Substitutions in a minibinder designed against UPF0303 protein E0D97_06435

The target is the bacterial UPF0303 protein E0D97_06435, or possibly one domain of it. Its binding site is mostly helical, with some loop residues, and mixes nonpolar side chains with polar and charged ones.

Target sequence: MAIADDIETLKRQEEALLFETFTEDDAWALGSRMRQRAADQNLPLVIDIQIAGRPLFYSALPGTSPDNPEWVRRKINVVMRYHKCSYRVSREIAAGGGALDELRGVAPIDFAPHGGCFPVHIRSVGVVGTVTVSGIPQREDHRFVFESLCEFLGTDPAPIALGLEG

Starting minibinder, 76 residues: MKKEKLPLSREEAVIYLAIYVSTILDDEKFTEKEAREVFEEGIEKTGVEVTDPVTLDELFEDVLDILRNPFGILKD

The predicted pose of the binder on its target:
């Protein structure tokens, strides 16, 4: 509920959710499971997984719109520029009063610091890609990706989950 | 502390201001009136000046569409 507590939690999520490797088969497995989770919950999500800008998985569930892929691209650009999940950048901007000063140096049409994109961070390398969803409110977009990654990596989400505020 | 003007096209301004509004509101559900108030505050605080001919009402309608879908943060 305090923005600062959420930012600390998001940092812990980033530190905990590291990959040793991430292959094309991993992207298929993760993306396919995410699609099933979204379908089971009737969530109108676009799901996108990329490594180094190369698309490895893409799915648009029922209820999504042509605008969702553009919001996905904008979220990806934030993560790849700042190496932080996009929801953390959103919360850091809100903590600074919301003026969006961080975006003055980039083209606004290309960057959306809005929850739903999480870095693929390979422990021995750094941030190499992204896992992104778009289609529900930003805290829930983020939570969906976070929970999907926890399931995929075998990480217990409870100690590092955002509060139920949303 | 000094605000500089931020010239943006209509399309850029709609995206920028939708992000501003959603950053303030996060995932809380708000009425259209409440969203309008935050939108107007955003113009003033960010210094956005739209370079295309557009009325404030037209610009807000574009922003409101994004807040409804895909952001999903407006009350029906």
């Amino acid at each position: 509920m305090a923005i600062a507590d959420d930012i600390e939690t998001l940092k812990r999520q980033e530190e905990a959710l590291l990959f040793e490797t991430f292959t094309e088969d991993d992207a298929w497995a993760l993306g396919s499971r995410m699609r099933q989770r979204a379908a089971d919950q009737n969530l109108p999500l676009v799901i996108d997984i990329q490594i180094a800008g190369r698309p490895l998985f893409y799915s648009a569930l029922p209820g999504t719109s042509p605008d969702n892929p553009e919001w996905v691209r904008r979220k990806i650009n934030v993560v790849m520029r700042y190496h932080k999940c996009s929801y953390r950048v959103s919360r850091e901007i809100a903590a600074g009063g919301g003026a969006l000063d961080e975006l003055r140096g980039v083209a606004p049409i290309d960057f959306a610091p809005h929850g739903g994109c999480f870095p693929v961070h390979i422990r021995s390398v750094g941030v190499v890609g992204t896992v992104t969803v778009s289609g529900i409110p930003q805290r829930e977009d983020h939570r969906f990706v976070f929970e999907s990654l926890c399931e995929f990596l075998g990480t217990d989400p409870a100690p590092i989950a955002l509060g139920l505020e949303g | 502390m000094k605000k500089e003007k931020l010239p943006l096209s209509r399309e850029e301004a709609v995206i920028y201001l939708a992000i501003y509004v959603s950053t303030i509101l996060d995932d809380e559900k708000f009425t259209e009136k409440e969203a309008r108030e935050v939108f107007e505050e955003g113009i003033e605080k960010t210094g956005v000046e739209v370079t295309d001919p557009v009325t404030l009402d037209e610009l807000f309608e574009d922003v409101l569409d994004i807040l409804r879908n895909p952001f999903g943060i407006l009350k029906d």

Nothing here has been tested at the bench: all structures and effects on binding are computational predictions.

In the starting design, binder helix 1 lies across the site, with Ile15 and Ile19 against target Trp71, Tyr16 and Tyr20 against target Leu100, and Thr23 against target Ile93 and Ala94. Just beyond this helix, binder Asp26 forms a salt bridge with target Arg91. Binder helix 3 also meets target Trp71, through its own Ile66, Pro70 and Phe71. All substitutions are in the binder, and each mutant is made from, and compared with, the best design so far.

The mutant p.Tyr16Arg, p.Ile19Thr, p.Thr23Ile, p.Pro70Met performs about as well as the starting design in silico and is not kept. In a shifted pose, binder Thr19 lacks the isoleucine's contact with target Trp71, while binder Ile23 newly reaches target Ser90, Pro113 and His114. Binder Arg16 hydrogen-bonds to the target backbone at Leu103 and Val106 instead of Leu100. Gains and losses may cancel.

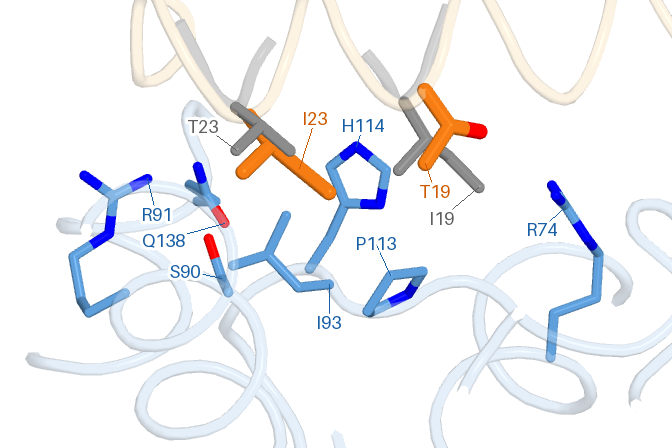
Substitutions p.Thr23Ile and p.Ile19Thr, with old side chains in gray, new ones in orange and target residues, including Ser90, Ile93 and Pro113, in blue. These views use one predicted model apiece and draw its polar contacts as dashes; some don't hold up in repeat predictions, and the text doesn't count them.

Combining p.Tyr16Arg, p.Tyr20Phe and p.Phe71Tyr gives a far poorer predicted binder. It docks differently: binder residue 20 moves from target Gly98 and Leu100 to Ile93 and Ala94, and binder residue 71 leaves target Trp71 and His114. No single substitution can be blamed for the rearrangement.

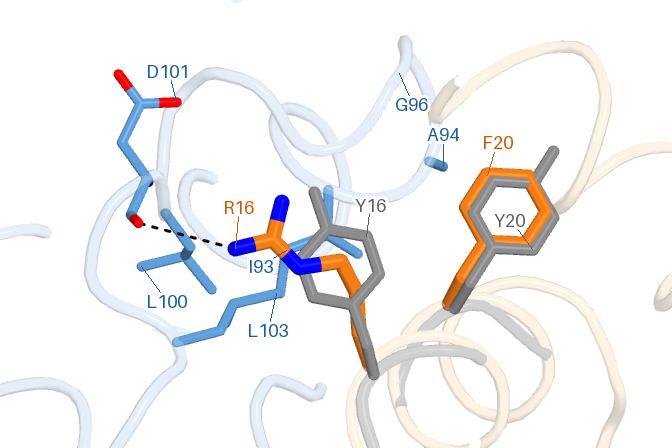
Substitutions p.Tyr16Arg and p.Tyr20Phe near target Ile93, Ala94, Leu100 and Leu103, with the old binder laid onto the new pose.

On its own, p.Ile19Thr underperforms by a wide margin in silico. Binder Ile19 sits among target Trp71, Leu100, Ala112 and Pro113, whereas the smaller, polar threonine hydrogen-bonds to target Arg74 and His114. The pose shifts, and binder Ile15 also leaves target Trp71. In this background, the new bonds apparently cannot make up for the lost nonpolar packing.

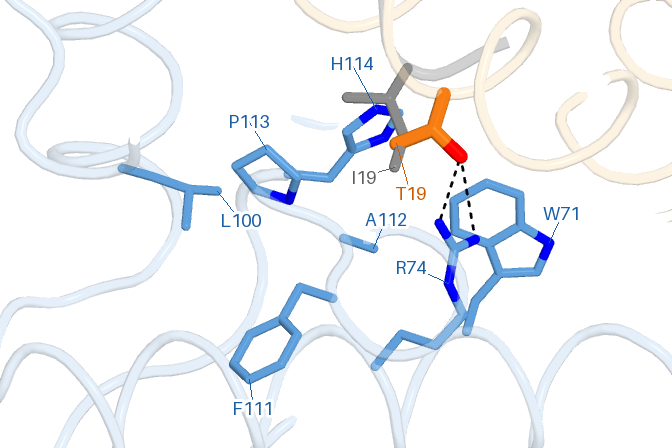
Substitution p.Ile19Thr among target Trp71, Arg74, Pro113 and His114.

The mutant p.Glu4Lys, p.Leu6Lys, p.Glu61Ala is a much poorer predicted binder. Binder Leu6 rests against target Arg104, which the replacing lysine only grazes in a different pose. Binder residues 4 and 61 make no lasting contact in the mutant. Added positive charge near the arginine may be unfavorable.

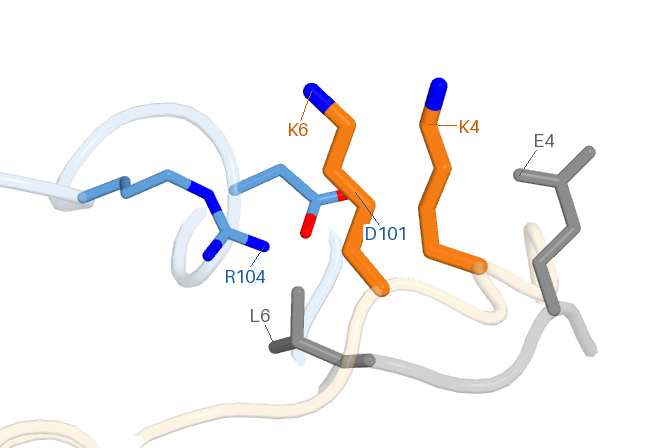
Substitutions p.Leu6Lys and p.Glu4Lys near target Asp101 and Arg104, with the old binder laid onto the new pose.

With p.Glu4Ala, p.Ile15Val, p.Asp26Ile and p.Ile66Lys, the design greatly underperforms in silico. It cannot be placed reliably on the target, so only the old contacts offer clues. Isoleucine cannot reproduce the salt bridge of binder Asp26 or its hydrogen bonds to target Tyr87 and Gln138, and the substitutions at binder positions 15 and 66 alter side chains that touch target Trp71. Any of these could contribute.

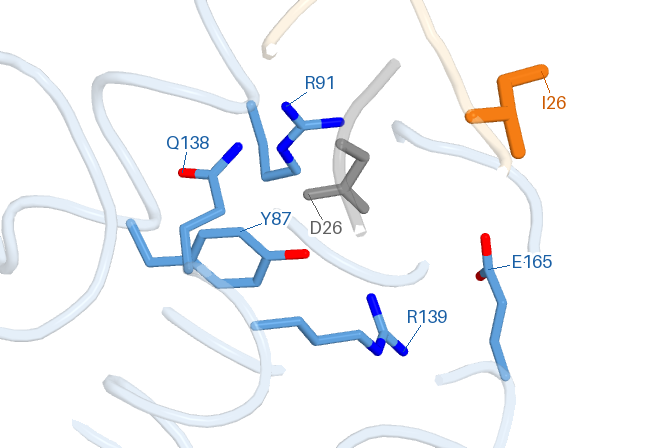
Substitution p.Asp26Ile near target Tyr87, Arg91 and Gln138, with the mutant laid onto the earlier pose.

Together, p.Leu6Asp, p.Ile15Leu and p.Thr46Ile yield a far poorer predicted binder, again with no dependable pose. The original binder Leu6 and Thr46 engage target Arg104, and binder Ile15 fits against target Trp71, Arg74 and Ile109. Leucine branches differently from isoleucine and might fit less well, but its effect is not isolated.

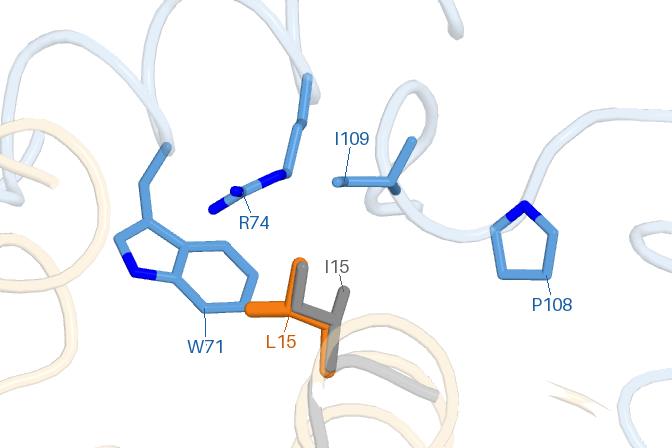
Substitution p.Ile15Leu near target Trp71, Arg74 and Ile109, with the mutant laid onto the earlier pose.

The mutant p.Glu12Asp, p.Ile15Asn, p.Ile19Arg, p.Tyr20Leu underperforms severely in silico. Its placement is also uncertain. Polar and charged groups replace the helix 1 isoleucines that touch target Trp71, which plausibly spoils a nonpolar face and brings positive charge toward target Arg74.

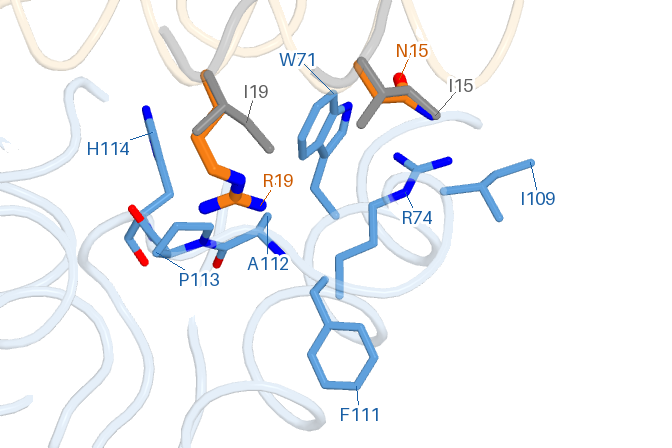
Substitutions p.Ile19Arg and p.Ile15Asn near target Trp71, Arg74 and Pro113, with the mutant laid onto the earlier pose.

The mutant p.Tyr16Met, p.Thr23Val, p.Glu32Lys, p.Pro70Asp outperforms the starting design in silico and becomes the best design so far. Binder Val23, with a methyl in place of threonine's hydroxyl, keeps the earlier contacts and adds target Ser90. Binder Asp70 gains hydrogen bonds to target Ser65 and Trp71, despite lying near the like-charged target Asp67. Binder Met16 retains only target Pro108, and binder Lys32 makes no stable contact. The gains at 23 and 70 are plausible causes, though neither is tested alone. All four substitutions are carried forward.

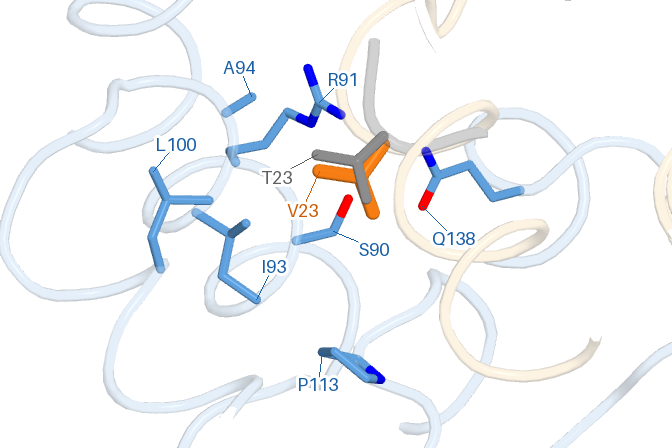
Substitution p.Thr23Val beside target Ser90, Arg91, Ile93 and Ala94.

Adding p.Ile19Thr, p.Val23Asn, p.Asp62Glu and p.Asp70Met produces a much poorer predicted binder. Binder Asn23 hydrogen-bonds to target Ser90 but gives up target Ile93 and Ala94, binder Thr19 keeps only target Pro113, and binder Met70 lacks the aspartate's hydrogen bonds. Making both 19 and 23 polar may remove too much packing from helix 1.

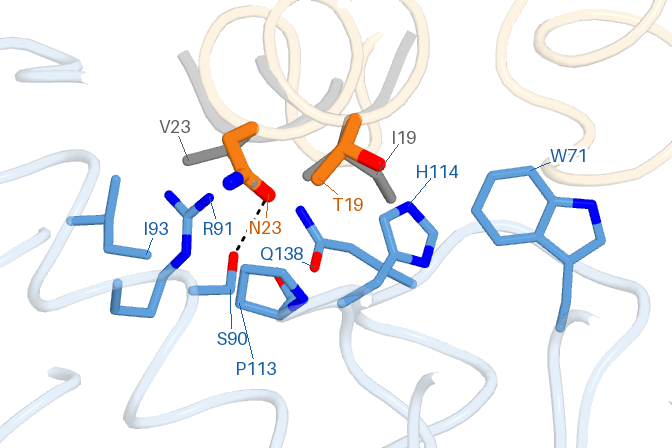
Substitutions p.Val23Asn and p.Ile19Thr with target Trp71, Ser90, Ile93 and Pro113.

The mutant p.Glu4Lys, p.Met16Tyr, p.Glu28Val, p.Thr55Ser is on a par with the best design so far in silico and is set aside. Tyrosine and methionine at binder position 16 both touch target Pro108, and binder residues 28 and 55 have no steady partner on the target. Binder residues 4 and 6 lose their hold on target Arg104, which seems tolerable here.

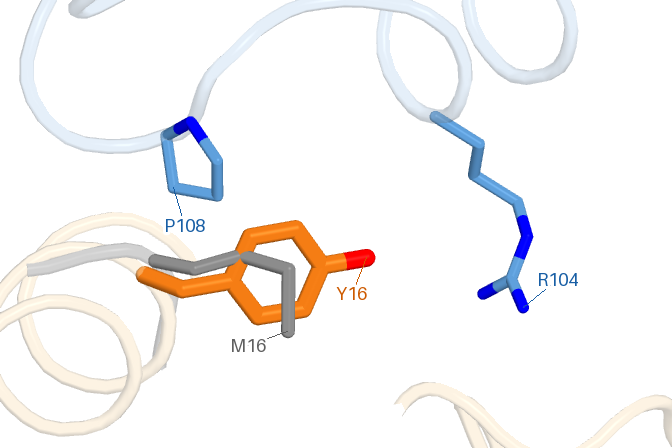
Substitution p.Met16Tyr near target Arg104 and Pro108.

The combination p.Glu4Lys, p.Leu25Phe, p.Phe30Val underperforms in silico. Binder residue 4 loses its backbone hydrogen bond to target Arg104, but so does the preceding mutant at no net cost. Binder residues 25 and 30 do not engage the target. An indirect effect on helix 1 is possible, since binder Ile19 loses target His114 and binder Val23 loses target Ser90.

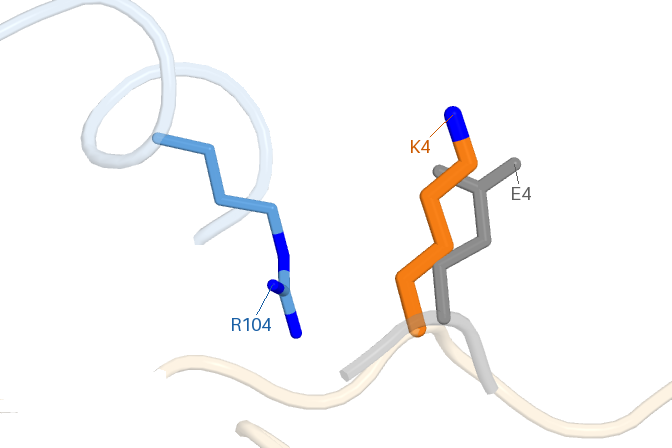
Substitution p.Glu4Lys near target Arg104.

Made alone in the Val23-containing design, p.Ile19Thr gives a poorer predicted binder. The threonine keeps target Pro113 and His114 but loses target Trp71 and Ala112, and binder Ile15 again parts from the tryptophan. The penalty is milder than in the starting design, suggesting that it depends on the surrounding sequence.

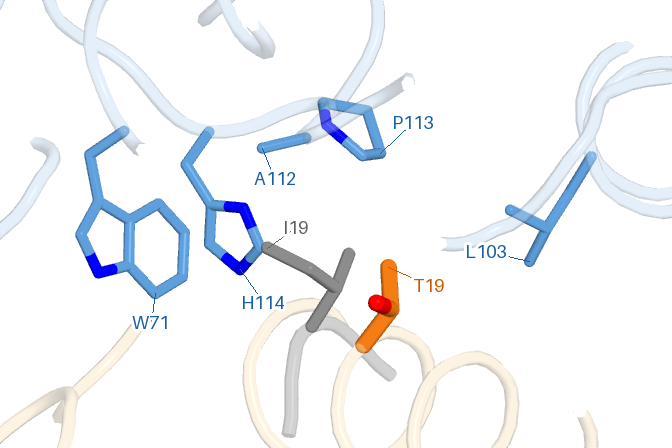
Substitution p.Ile19Thr with target Trp71, Ala112, Pro113 and His114.

The single mutant p.Phe30Val is a better predicted binder and becomes the best design so far. Neither side chain makes lasting contact with the target, yet binder Met16 gains target Leu103 and Arg104, and binder Tyr20 also reaches target Leu103. The smaller residue may change how helix 1 settles. The earlier loss with Val30 therefore probably reflects its companion substitutions or their combination with it.

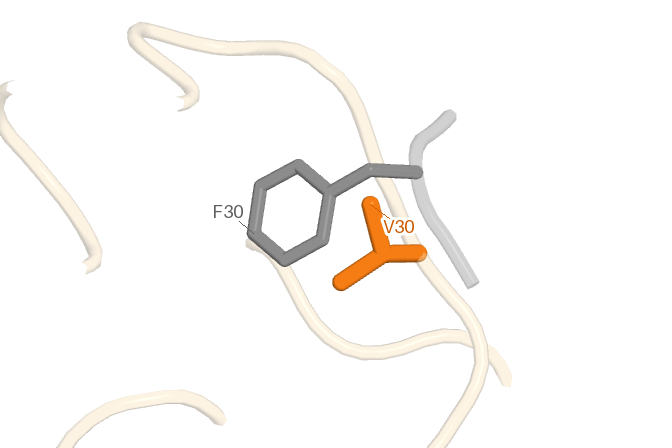
Substitution p.Phe30Val, with no target residue close enough to draw.

Introducing p.Thr55Ser leaves predicted binding essentially unchanged, and it is not retained. This conservative exchange lies in a binder loop outside the interface. Elsewhere, binder Lys3 gains a salt bridge to target Asp101, while binder Tyr20 loses target Leu103.

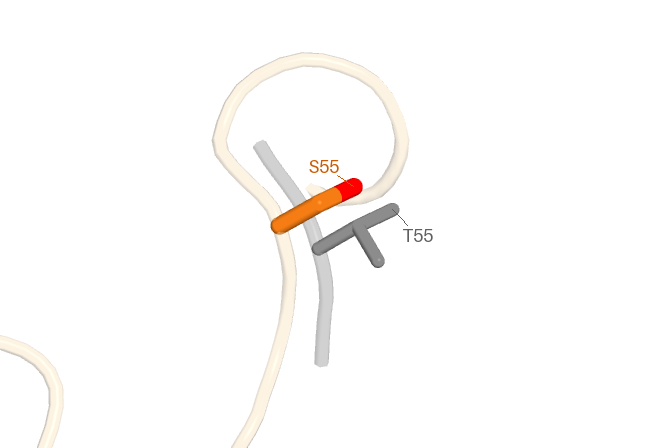
Substitution p.Thr55Ser, with no target residue near enough to be shown.

The mutant p.Gly47Leu roughly matches the best design so far in silico and is not adopted. Like the glycine, binder Leu47 only brushes target Arg104, so its larger side chain appears to add little useful packing.

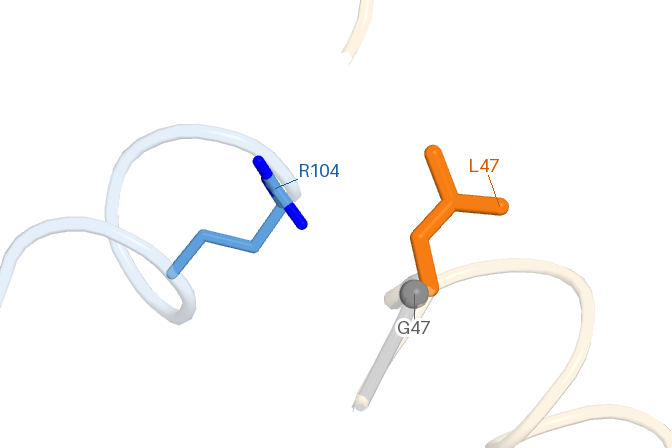
Substitution p.Gly47Leu near target Arg104.

By itself, p.Phe71Gln makes a far poorer predicted binder. Binder Phe71 lies against target Trp71 and His114, whereas glutamine leaves both and merely skims target Gly135 and Pro137. Binder Ile15 also loses target Trp71 and Arg74. The phenyl ring probably supplies packing against these aromatic side chains that a flexible amide cannot.

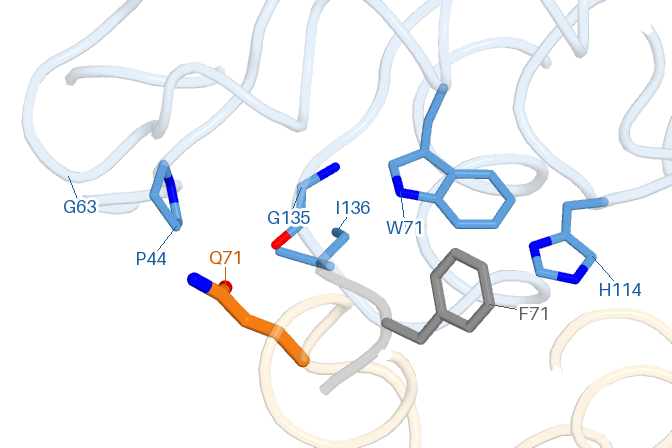
Substitution p.Phe71Gln with target Trp71, His114 and Gly135.

The mutant p.Ile15Lys, p.Val23Asp, p.Ile73Gln underperforms heavily in silico. In a shifted pose, binder Lys15 brings its positive charge close to target Arg74, and binder Asp23 trades packing against target Ile93 and Ala94 for hydrogen bonds to target Ser90, His114 and Gln138. Binder residue 73 still touches target Pro137. Charge repulsion and the cost of stripping water from a carboxylate may both contribute.

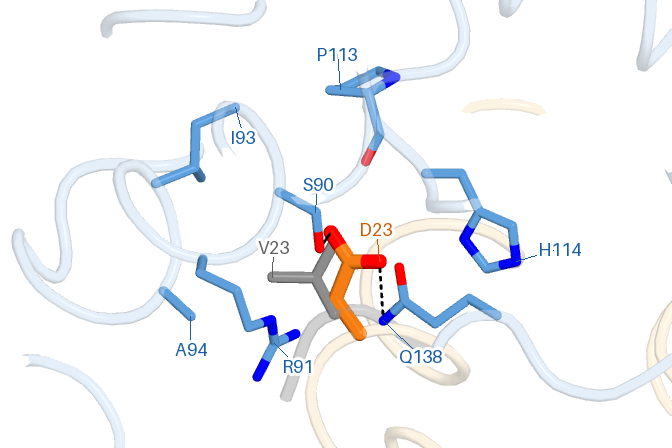
Substitution p.Val23Asp among target Ser90, Ile93, His114 and Gln138.

With p.Ala18Ser, p.Ile19Thr and p.Asp62Glu, the mutant outperforms the best design so far in silico, and all three substitutions are kept. Binder Thr19 retains only target Pro113, binder Ser18 and Glu62 make no stable target contact, and binder Ile24 gains target Ala94. These contacts do not explain the improvement. Because p.Ile19Thr alone is unfavorable in both earlier backgrounds, binder Ser18, Glu62 or Val30 may alter or offset its effect.

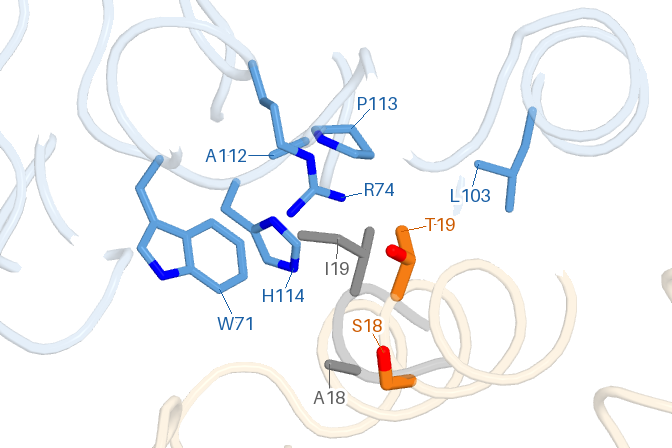
Substitutions p.Ile19Thr and p.Ala18Ser near target Trp71, Arg74, Pro113 and His114.

This mutant is the best overall and a far better predicted binder than the starting design, with a confidently modelled interface. It carries p.Tyr16Met, p.Ala18Ser, p.Ile19Thr, p.Thr23Val, p.Phe30Val, p.Glu32Lys, p.Asp62Glu and p.Pro70Asp.

Final sequence: MKKEKLPLSREEAVIMLSTYVSVILDDEKVTKKEAREVFEEGIEKTGVEVTDPVTLDELFEEVLDILRNDFGILKD

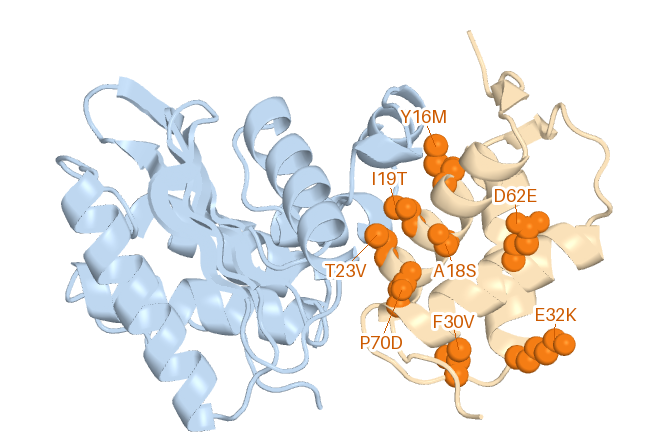
The whole final complex, with the target in pale blue, the binder in pale orange and side chains that differ from the start as orange spheres.

The predictions favor a binder whose first helix presents a largely nonpolar face: isoleucine at 15 against target Pro108 and Ile109, methionine or tyrosine at 16 against target Pro108, and a compact aliphatic residue such as valine at 23 against target Ser90, Ile93 and Ala94. They also favor phenylalanine at binder position 71, against target Trp71 and His114. Polar contacts complete the modelled interface, with binder Ser22 bonding to target His114 and Gln138, and binder Asp26 to target Tyr87, Arg91 and Gln138, although neither position is tested alone. Aspartate at binder position 70, beside target Trp71, is supported only in combination, whereas valine at 30 helps as a single substitution without engaging the target.

The predictions disfavor glutamine at binder position 71 and, on the evidence of combined substitutions, charged or amide side chains at 15 and 23, charge at 6 and removal of the carboxylate at 26. Binder position 19 depends on context: isoleucine is preferred when nothing else changes, yet the best design has threonine. At both 19 and 23, mutants that trade nonpolar packing for new hydrogen bonds to the target are poorer predicted binders.